The target is an ACT domain-containing protein from Clostridia.

Target sequence: MAIKQLTVFIQNKKGSVASVTEILSKNNVNLRALSIAETQDFGILRIVVNDNQTAEKVLTENGYLIKNIDIVGVKIGDEPGQLTSALNVLDYAGINVEYLYAFMARTEKHAYVVLRVEENEEAECVLTNAGFKLITQADVDKL

Starting binder: SKEKKEIKKILKILKQLAKDFDDPEAEKIIKILKDNPAKIDVKKLKKILKKIVKRLIKKQEKNR

Predicted starting complex, target first:
Amino acid sequence: MAIKQLTVFIQNKKGSVASVTEILSKNNVNLRALSIAETQDFGILRIVVNDNQTAEKVLTENGYLIKNIDIVGVKIGDEPGQLTSALNVLDYAGINVEYLYAFMARTEKHAYVVLRVEENEEAECVLTNAGFKLITQADVDKL
Amino acid sequence: SKEKKEIKKILKILKQLAKDFDDPEAEKIIKILKDNPAKIDVKKLKKILKKIVKRLIKKQEKNR
């Protein structure tokens, strides 16, 4: 089952990353994962949070262009090459990974990553058949 | 050049907006720029991006 990513368009100084994180902090929303593509004049900020509904509401109220999308989350084991193995499995199945980023929190045994793919159910099936465990929204909330 | 690098960055953002928001106007502009690379002006492209974002914000407000 996919998890939620909130995609936030950022314009130059007015839409900076710090402003977004400050709004989330003031509304008791915890960042679980964050990635940005371009930070100067324009950018796309991608976030995974524990309270997606509140984050969507408060950022919309503050005038940000935002979109919630479904994204695939995967537990990566503590052995070398586990991320490479997951990516190779997807590549062999012909599934393109547009981007990925890691959760800020991890355990001693696991790291967590999110993957943007064209068809979430296909990627989820391929990963679970290869023995990888997927992240649920309940997992995101507990981290 | 720095200008070419900035245009590539703006195009990546525009493509992401088109994909995530299903915006046909953004798709048309991407096609025009792909077909006519010699006519790319950074200032014009930034204005176009701002216009698209403004329209999408208004659409977002109406759907709420």

Every structure and binding outcome here is predicted by computer, and none has been measured.

What happens if we mutate binder Lys9 to Arg and Gln16 to Asn, when the lysine grazes target Glu38 and the glutamine rests on target Ile44 and hydrogen-bonds to Arg46?

Predicted binding is reduced. The pose shifts, Arg9 finds no lasting partner, and Asn16 hardly reaches target Ile44 or Arg46. Asparagine, one carbon shorter, probably cannot span the gap. The starting design remains our reference.

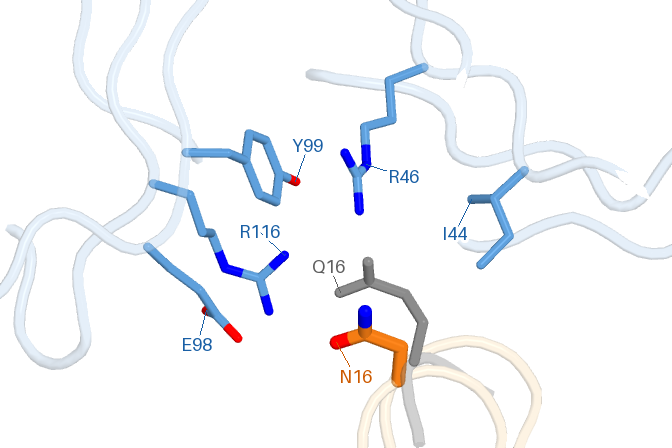
Gln16 to Asn near target Ile44 and Arg46, with the old side chain gray, the new one orange and target residues blue. Dashes in these pictures mark polar contacts in a single prediction; the text goes by what most predictions agree on, which may be fewer bonds.

Binder Phe21 lies against target Leu65, Ile66 and Lys67, Leu49 against target Phe9 and Phe42, and Ile57 against target Leu65. What would you expect from Phe21 to Met, Leu49 to Lys and Ile57 to Trp?

This mutant ranks far lower and cannot be placed reliably on the target. A charge beside two phenylalanines could be costly, but there are no dependable contacts to confirm that.

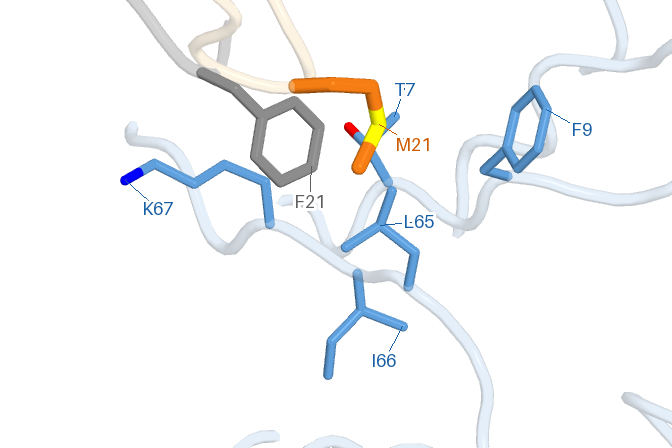
Phe21 to Met beside target Leu65, Ile66 and Lys67.

How about Ile13 to Phe, Lys44 to Gln, Lys50 to Glu and Ile57 to Arg? Ile13 touches target Phe9, Glu38, Phe42 and Ile44. Lys44 has no steady partner, while Lys50 meets target Phe42 and Ile57 meets target Leu65.

Predicted binding is improved, and all four mutations enter the reference. Phe13 keeps the old partners and adds target Ala37, Thr39 and Gly43, while the other mutated positions gain none. The broad ring plausibly covers this patch more fully, although we cannot credit it alone.

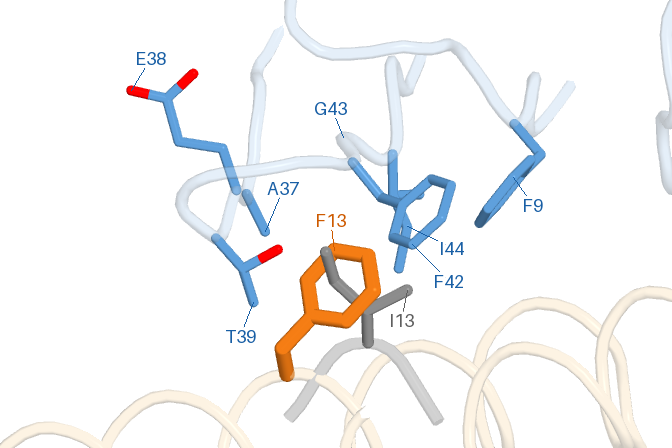
Ile13 to Phe among target Phe9, Ala37, Thr39, Phe42 and Ile44.

Binder Phe21 now touches target Thr7, Phe9 and Leu65 through Lys67, while Val53, Arg57 and Arg64 meet target Phe9, Leu65 and Thr60, respectively. Where do Phe21 to Asp, Val53 to Ile, Arg57 to Met and Arg64 to Thr take us?

They bring a large predicted loss, with no trustworthy arrangement of the complex. One suspect is Asp21, since a small charged group is a poor substitute for a ring on a largely nonpolar surface.

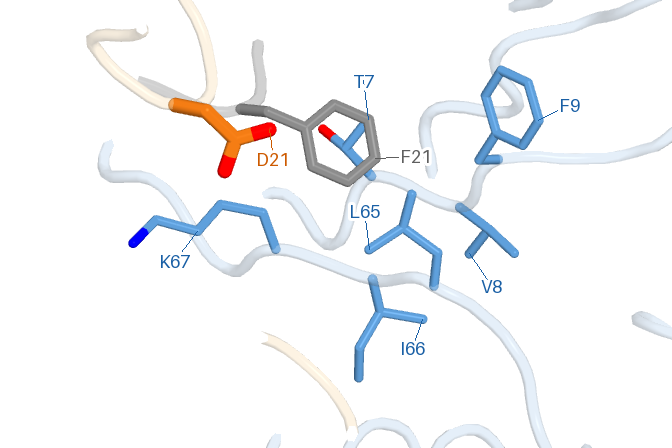
Phe21 to Asp, laid onto the earlier pose, near target Thr7, Phe9 and Leu65.

Suppose we try Phe13 to His and Val53 to Tyr. Both old residues touch target Phe9, and Phe13 also covers the patch between target Ala37 and Ile44. Which way does it go?

The predicted effect is negative. Tyr53 reaches target Phe9, Ile10, Gln11 and Phe42, but His13 holds only target Phe42, Gly43 and Ile44. The tyrosine's added reach apparently does not compensate for a smaller, more polar ring at position 13.

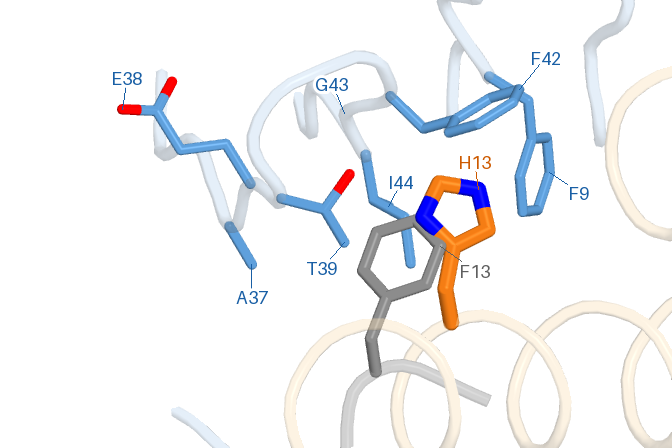
Phe13 to His with target Phe9, Phe42, Gly43 and Ile44.

What follows from Leu17 to Asn, Glu50 to Arg and Leu56 to Ile, given that Leu17 sits on target Phe9 and Ile44, Glu50 on target Phe42, and Leu56 on target Leu65?

Predicted binding is sharply reduced, and the binder's placement becomes uncertain. Burying a polar amide among nonpolar side chains may contribute, but so may either companion mutation.

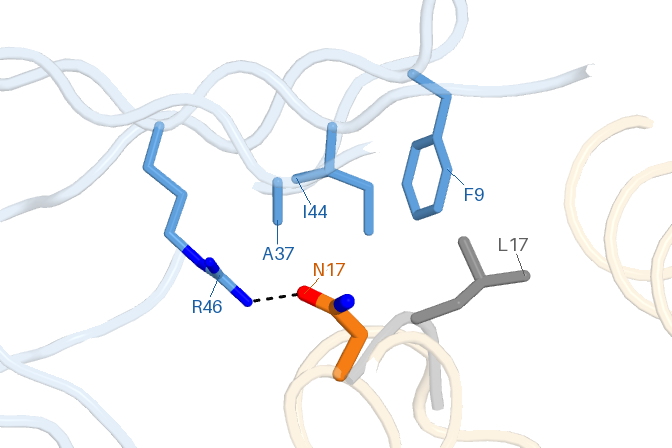
Leu17 to Asn near target Phe9 and Ile44.

And if every replacement is hydrophobic, as in Phe13 to Met, Leu17 to Trp, Leu49 to Val and Leu56 to Met? The first two positions share target Phe9 and Ile44, and the others touch target Phe42 and Leu65, respectively.

The mutant ranks lower. Met13 loses target Phe9, Trp17 adds target Leu65, and Val49 and Met56 keep their partners. Binder Asp20 also loses its hydrogen bond to target Tyr99, which suggests that reshaping the nonpolar core can disturb polar contacts nearby.

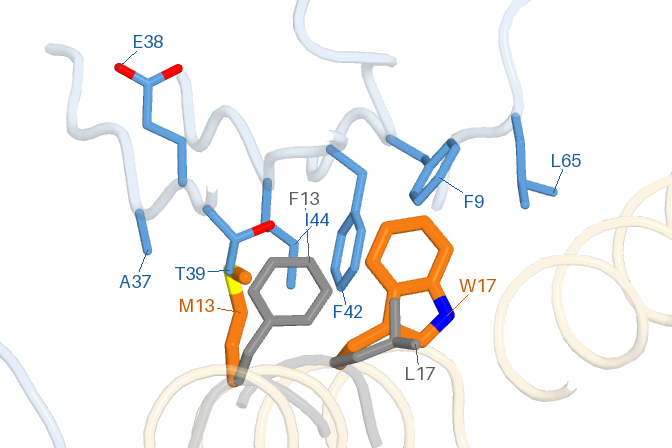
Phe13 to Met and Leu17 to Trp around target Phe9, Ile44 and Leu65.

Binder Asp20 touches target Thr7, forms salt bridges with Arg46 and Arg116, and hydrogen-bonds to Tyr99. Binder Gln60 lies on target Leu65 and hydrogen-bonds to the backbone of Tyr64 and Ile66. What do Asp20 to Leu and Gln60 to Ile do?

The result is a predicted loss. Leu20 meets target Thr7, Phe9 and Lys67, with a backbone hydrogen bond to the lysine, while Ile60 only brushes target Leu65. Neither side chain can make the original polar bonds, which is the likely cost.

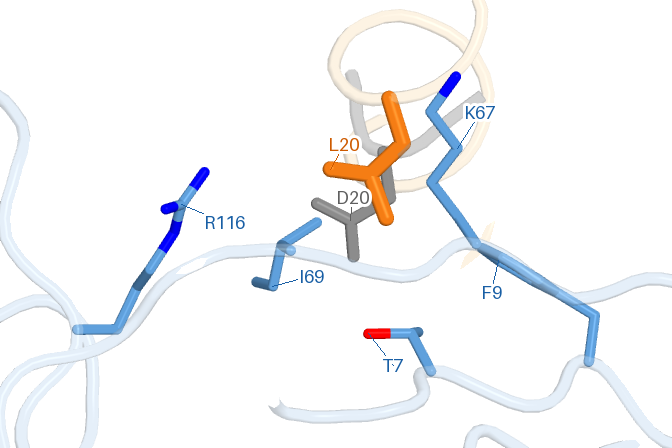
Asp20 to Leu, with the old binder laid onto the new pose, near target Thr7, Lys67 and Arg116.

How would you rank Lys46 to Ala with Glu50 to Gln, when the lysine forms a salt bridge with target Asp41 and the glutamate leans on target Phe42?

It ranks lower than the reference. Gln50 stays on target Phe42, but Ala46 scarcely reaches that ring or Asp41, and binder Phe13 slips off target Phe9. Alanine may be too short to support this target loop.

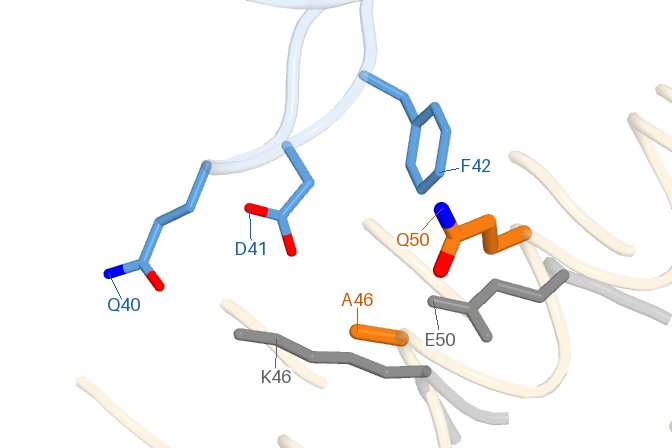
Lys46 to Ala and Glu50 to Gln beside target Gln40, Asp41 and Phe42.

Binder Leu56 contacts target Leu65, and the terminal Arg64 contacts target Thr60. What comes of Leu56 to Ile and Arg64 to Gln?

The predicted effect is strongly negative. Ile56 still meets target Leu65, and Gln64 grazes target Thr60, so the contacts do not explain a loss this large. Isoleucine branches close to the backbone and might fit this helical position poorly.

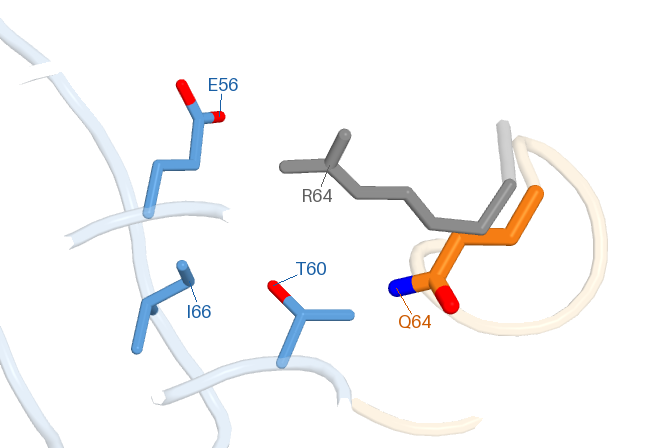
Arg64 to Gln near target Glu56, Thr60 and Ile66.

What about the chemically close pair Phe13 to Tyr and Lys46 to Arg, which alters the ring between target Phe9 and the Ala37 to Ile44 patch, along with the partner of target Asp41?

Predicted binding is reduced. Arg46 in the binder keeps the salt bridge and adds target Phe42. Tyr13 hydrogen-bonds to the backbone of target Ile10 but leaves Ala37, Glu38 and Thr39. Satisfying the hydroxyl may draw the ring out of its seat.

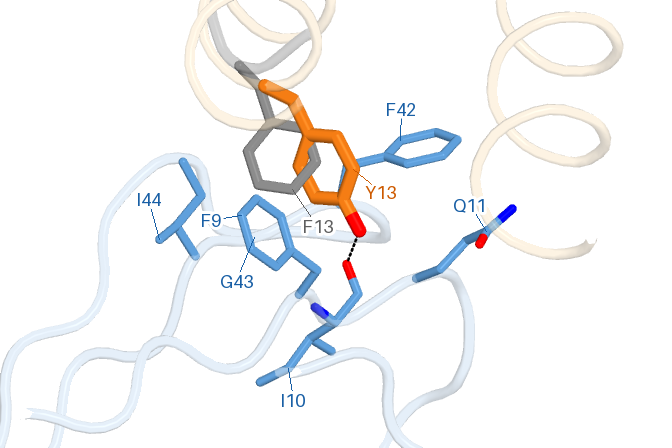
Phe13 to Tyr, with the old binder laid onto the new pose, near target Phe9, Ile10 and Phe42.

Binder Lys19 touches target Glu98, forms a salt bridge with Glu118 and makes a backbone hydrogen bond to Arg116. Binder Leu49 rests on target Phe42. What is your guess for Lys19 to Gly and Leu49 to Ile?

This is a predicted gain, and the mutant becomes the reference. Gly19 keeps only the backbone bond, which needs no side chain. Ile49 reaches both target Phe9 and Phe42, while binder Lys46 settles against target Asp41 and Phe42. Better packing there may outweigh the lost salt bridge, though the two mutations are not tested separately.

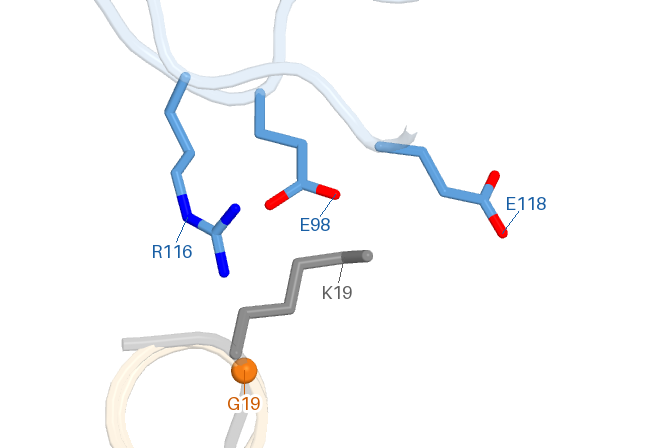
Lys19 to Gly beside target Glu98, Arg116 and Glu118.

How do Glu6 to Ser, Val53 to Leu and Arg57 to Tyr fare? Glu6 skims target Gln40, Val53 touches target Phe9 and Leu65, and Arg57 lies on target Leu65 while hydrogen-bonding to the backbone of Gly63.

Together they rank lower. Ser6 has no steady contact, Leu53 trades target Leu65 for Phe42, and Tyr57 keeps target Leu65 without the hydrogen bond. A looser hold on that loop is a plausible cause.

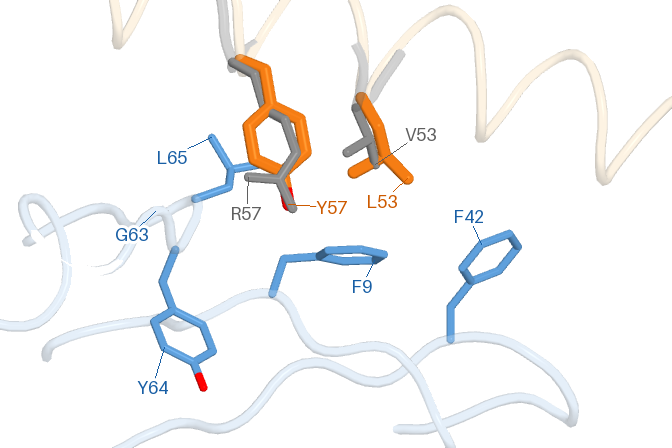
Arg57 to Tyr and Val53 to Leu with target Phe9, Phe42, Gly63 and Leu65.

Binder Ile10 touches target Thr39, Leu56 and Arg57 share target Leu65, and the arginine also bonds to target Gly63. What if we make Ile10 to Ser, Leu56 to Val and Arg57 to Leu?

Predicted binding is greatly reduced, and no dependable pose emerges. We can only infer that shorter side chains give up packing, and that leucine cannot replace the arginine's hydrogen bond.

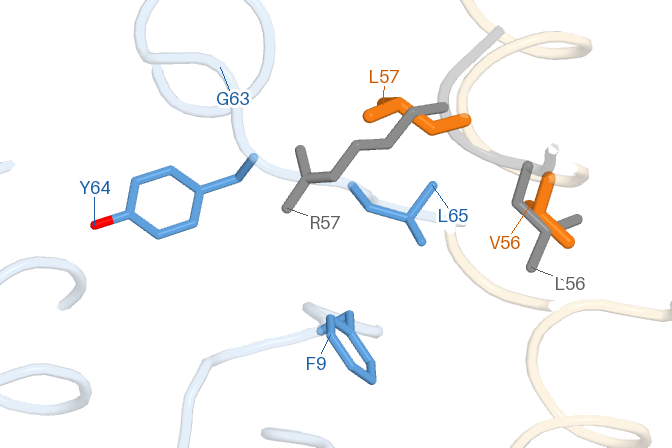
Arg57 to Leu and Leu56 to Val near target Gly63, Tyr64 and Leu65.

Where would you place Leu17 to Phe, Ile49 to Val and Leu56 to Phe? At present Leu17 meets target Ile44, Ile49 meets target Phe9 and Phe42, and Leu56 meets target Leu65.

The mutant ranks far lower. Phe17 moves to target Phe9 and Leu65, Val49 retains only target Phe42, and Phe56 stays on target Leu65. Binder Phe13 loses target Ala37 and Glu38, so the added rings may be crowding the interface.

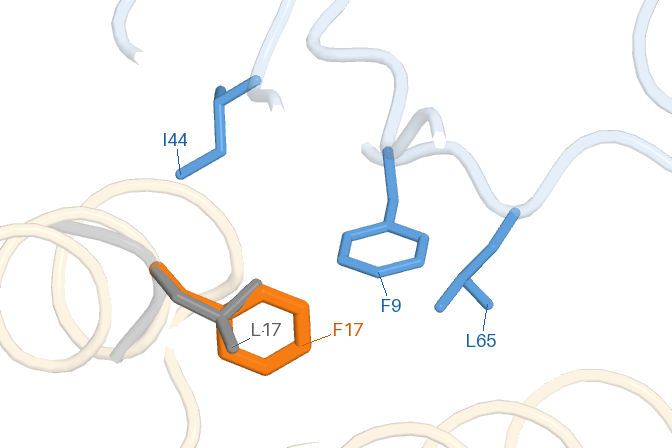
Leu17 to Phe among target Phe9, Ile44 and Leu65.

Now take Ile10 to Met, Lys46 to Leu, Glu50 to Asp and Leu56 to Gln. Ile10 touches target Thr39, Lys46 pairs with target Asp41 and shares target Phe42 with Glu50, and Leu56 touches target Leu65. What is the net effect?

Predicted binding is essentially unchanged, and we keep the reference. Met10 grazes target Thr39 and Asp50 loses steady contact, but Leu46 holds target Phe42 and Gln56 holds target Leu65. The salt bridge seems dispensable here, perhaps because leucine preserves the packing.

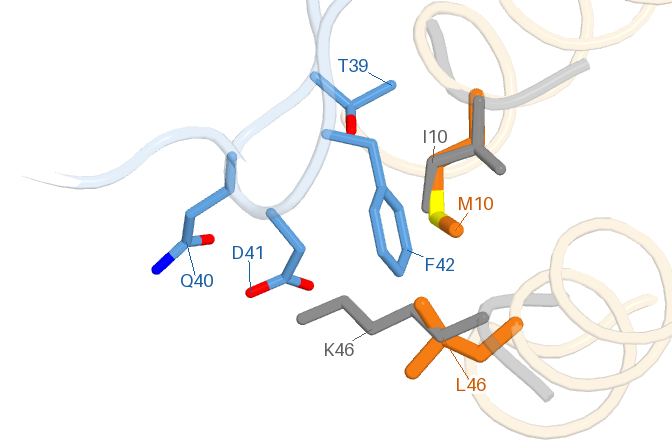
Lys46 to Leu and Ile10 to Met beside target Thr39, Asp41 and Phe42.

Neither binder Lys8 nor Lys12 has a steady target contact, while Arg64 rests on target Thr60 and hydrogen-bonds to its backbone. What should Lys8 to Ala, Lys12 to Asp and Arg64 to Gln give?

The predicted effect is positive, so all three join the reference. Ala8 and Asp12 stay clear of the target, and Gln64 touches target Thr60 without the bond. These contacts do not explain the gain, although less positive charge on a lysine-rich binder might help. Gln64 also appeared in a large loss alongside Ile56, which now looks the likelier culprit there.

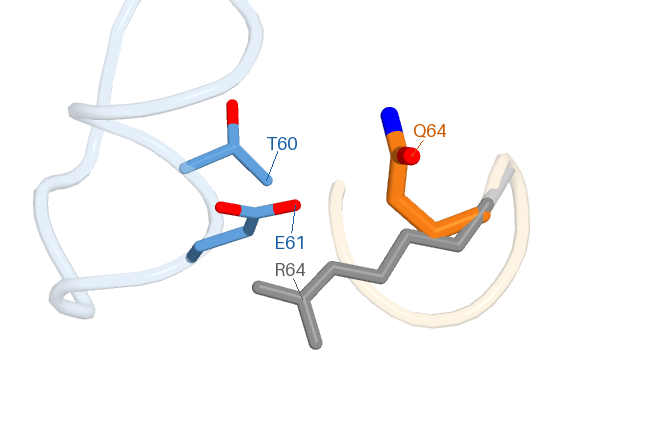
Arg64 to Gln beside target Thr60 and Glu61.

What do you make of Lys15 to Glu and Arg55 to Lys, at two helical binder positions with no lasting target partner?

The mutant ranks about level, and the reference stands. Neither new residue engages the target, though binder Asp20 picks up target Ile69. Removing positive charge evidently does not always bring a predicted gain.

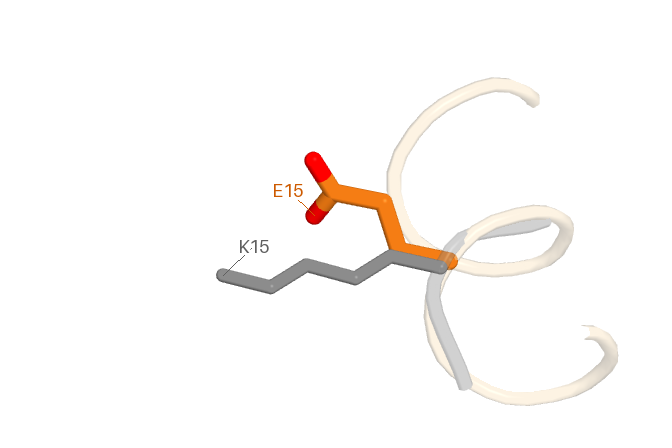
Lys15 to Glu, with no target residue near enough to draw.

And Arg57 to Lys with Lys62 to Glu, where the arginine engages target Gly63 and Leu65 and Lys62 has no steady contact?

There is no clear predicted gain or loss, so neither is kept. Lys57 preserves the hydrogen bond to the backbone of target Gly63 but leaves Leu65, and Glu62 remains unengaged. Another long hydrogen-bond donor appears adequate at position 57.

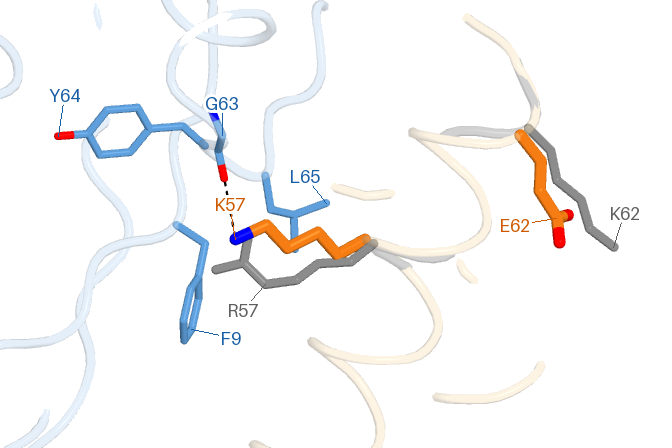
Arg57 to Lys and Lys62 to Glu, shown with target Gly63, Tyr64 and Leu65.

The best design overall ranks far higher than the start and has a confidently predicted interface. It carries Lys8 to Ala, Lys12 to Asp, Ile13 to Phe, Lys19 to Gly, Lys44 to Gln, Leu49 to Ile, Lys50 to Glu, Ile57 to Arg and Arg64 to Gln.

Final binder: SKEKKEIAKILDFLKQLAGDFDDPEAEKIIKILKDNPAKIDVKQLKKIIEKIVKRLRKKQEKNQ

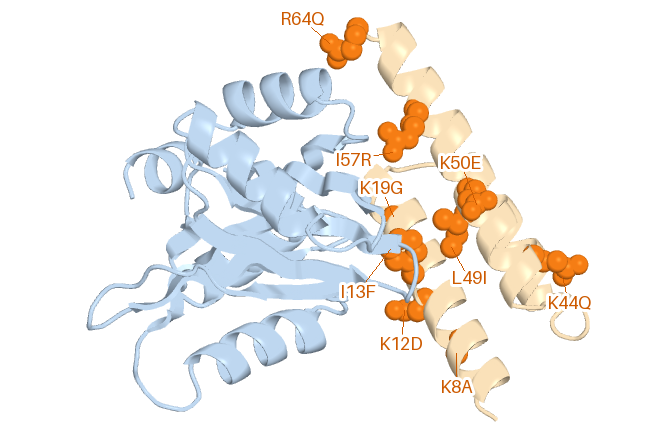
The final complex, with the target pale blue, the binder pale orange and side chains that differ from the start as orange spheres.

So what does this target want? On the binder's first helix, the predictions favor Phe13 across target Phe9 and the Ala37 to Ile44 patch, a moderately sized Leu17 on target Ile44, and an aromatic Phe21 against target Leu65 through Lys67. Beside that core they favor polar partners: Gln16 for target Arg46, Asp20 for target Thr7, Arg46 and Tyr99, and the backbone of Gly19 for target Arg116.

On the third helix, they favor the nonpolar Ile49 and Val53 against target Phe42 and Phe9, with a side chain at position 46 long enough to reach the Phe42 loop. Target Leu65 takes Leu56, with glutamine tolerated in one combination, and the target backbone around it takes hydrogen bonds from Gln60 and from arginine or lysine at position 57.

The predictions disfavor mutants that put charged or polar groups at binder positions 13, 17, 21 or 49, large rings at 17, isoleucine, valine or phenylalanine at 56, or nonpolar side chains at 20 and 60. Because every mutant combines changes, each preference remains an inference about a position in the company of others.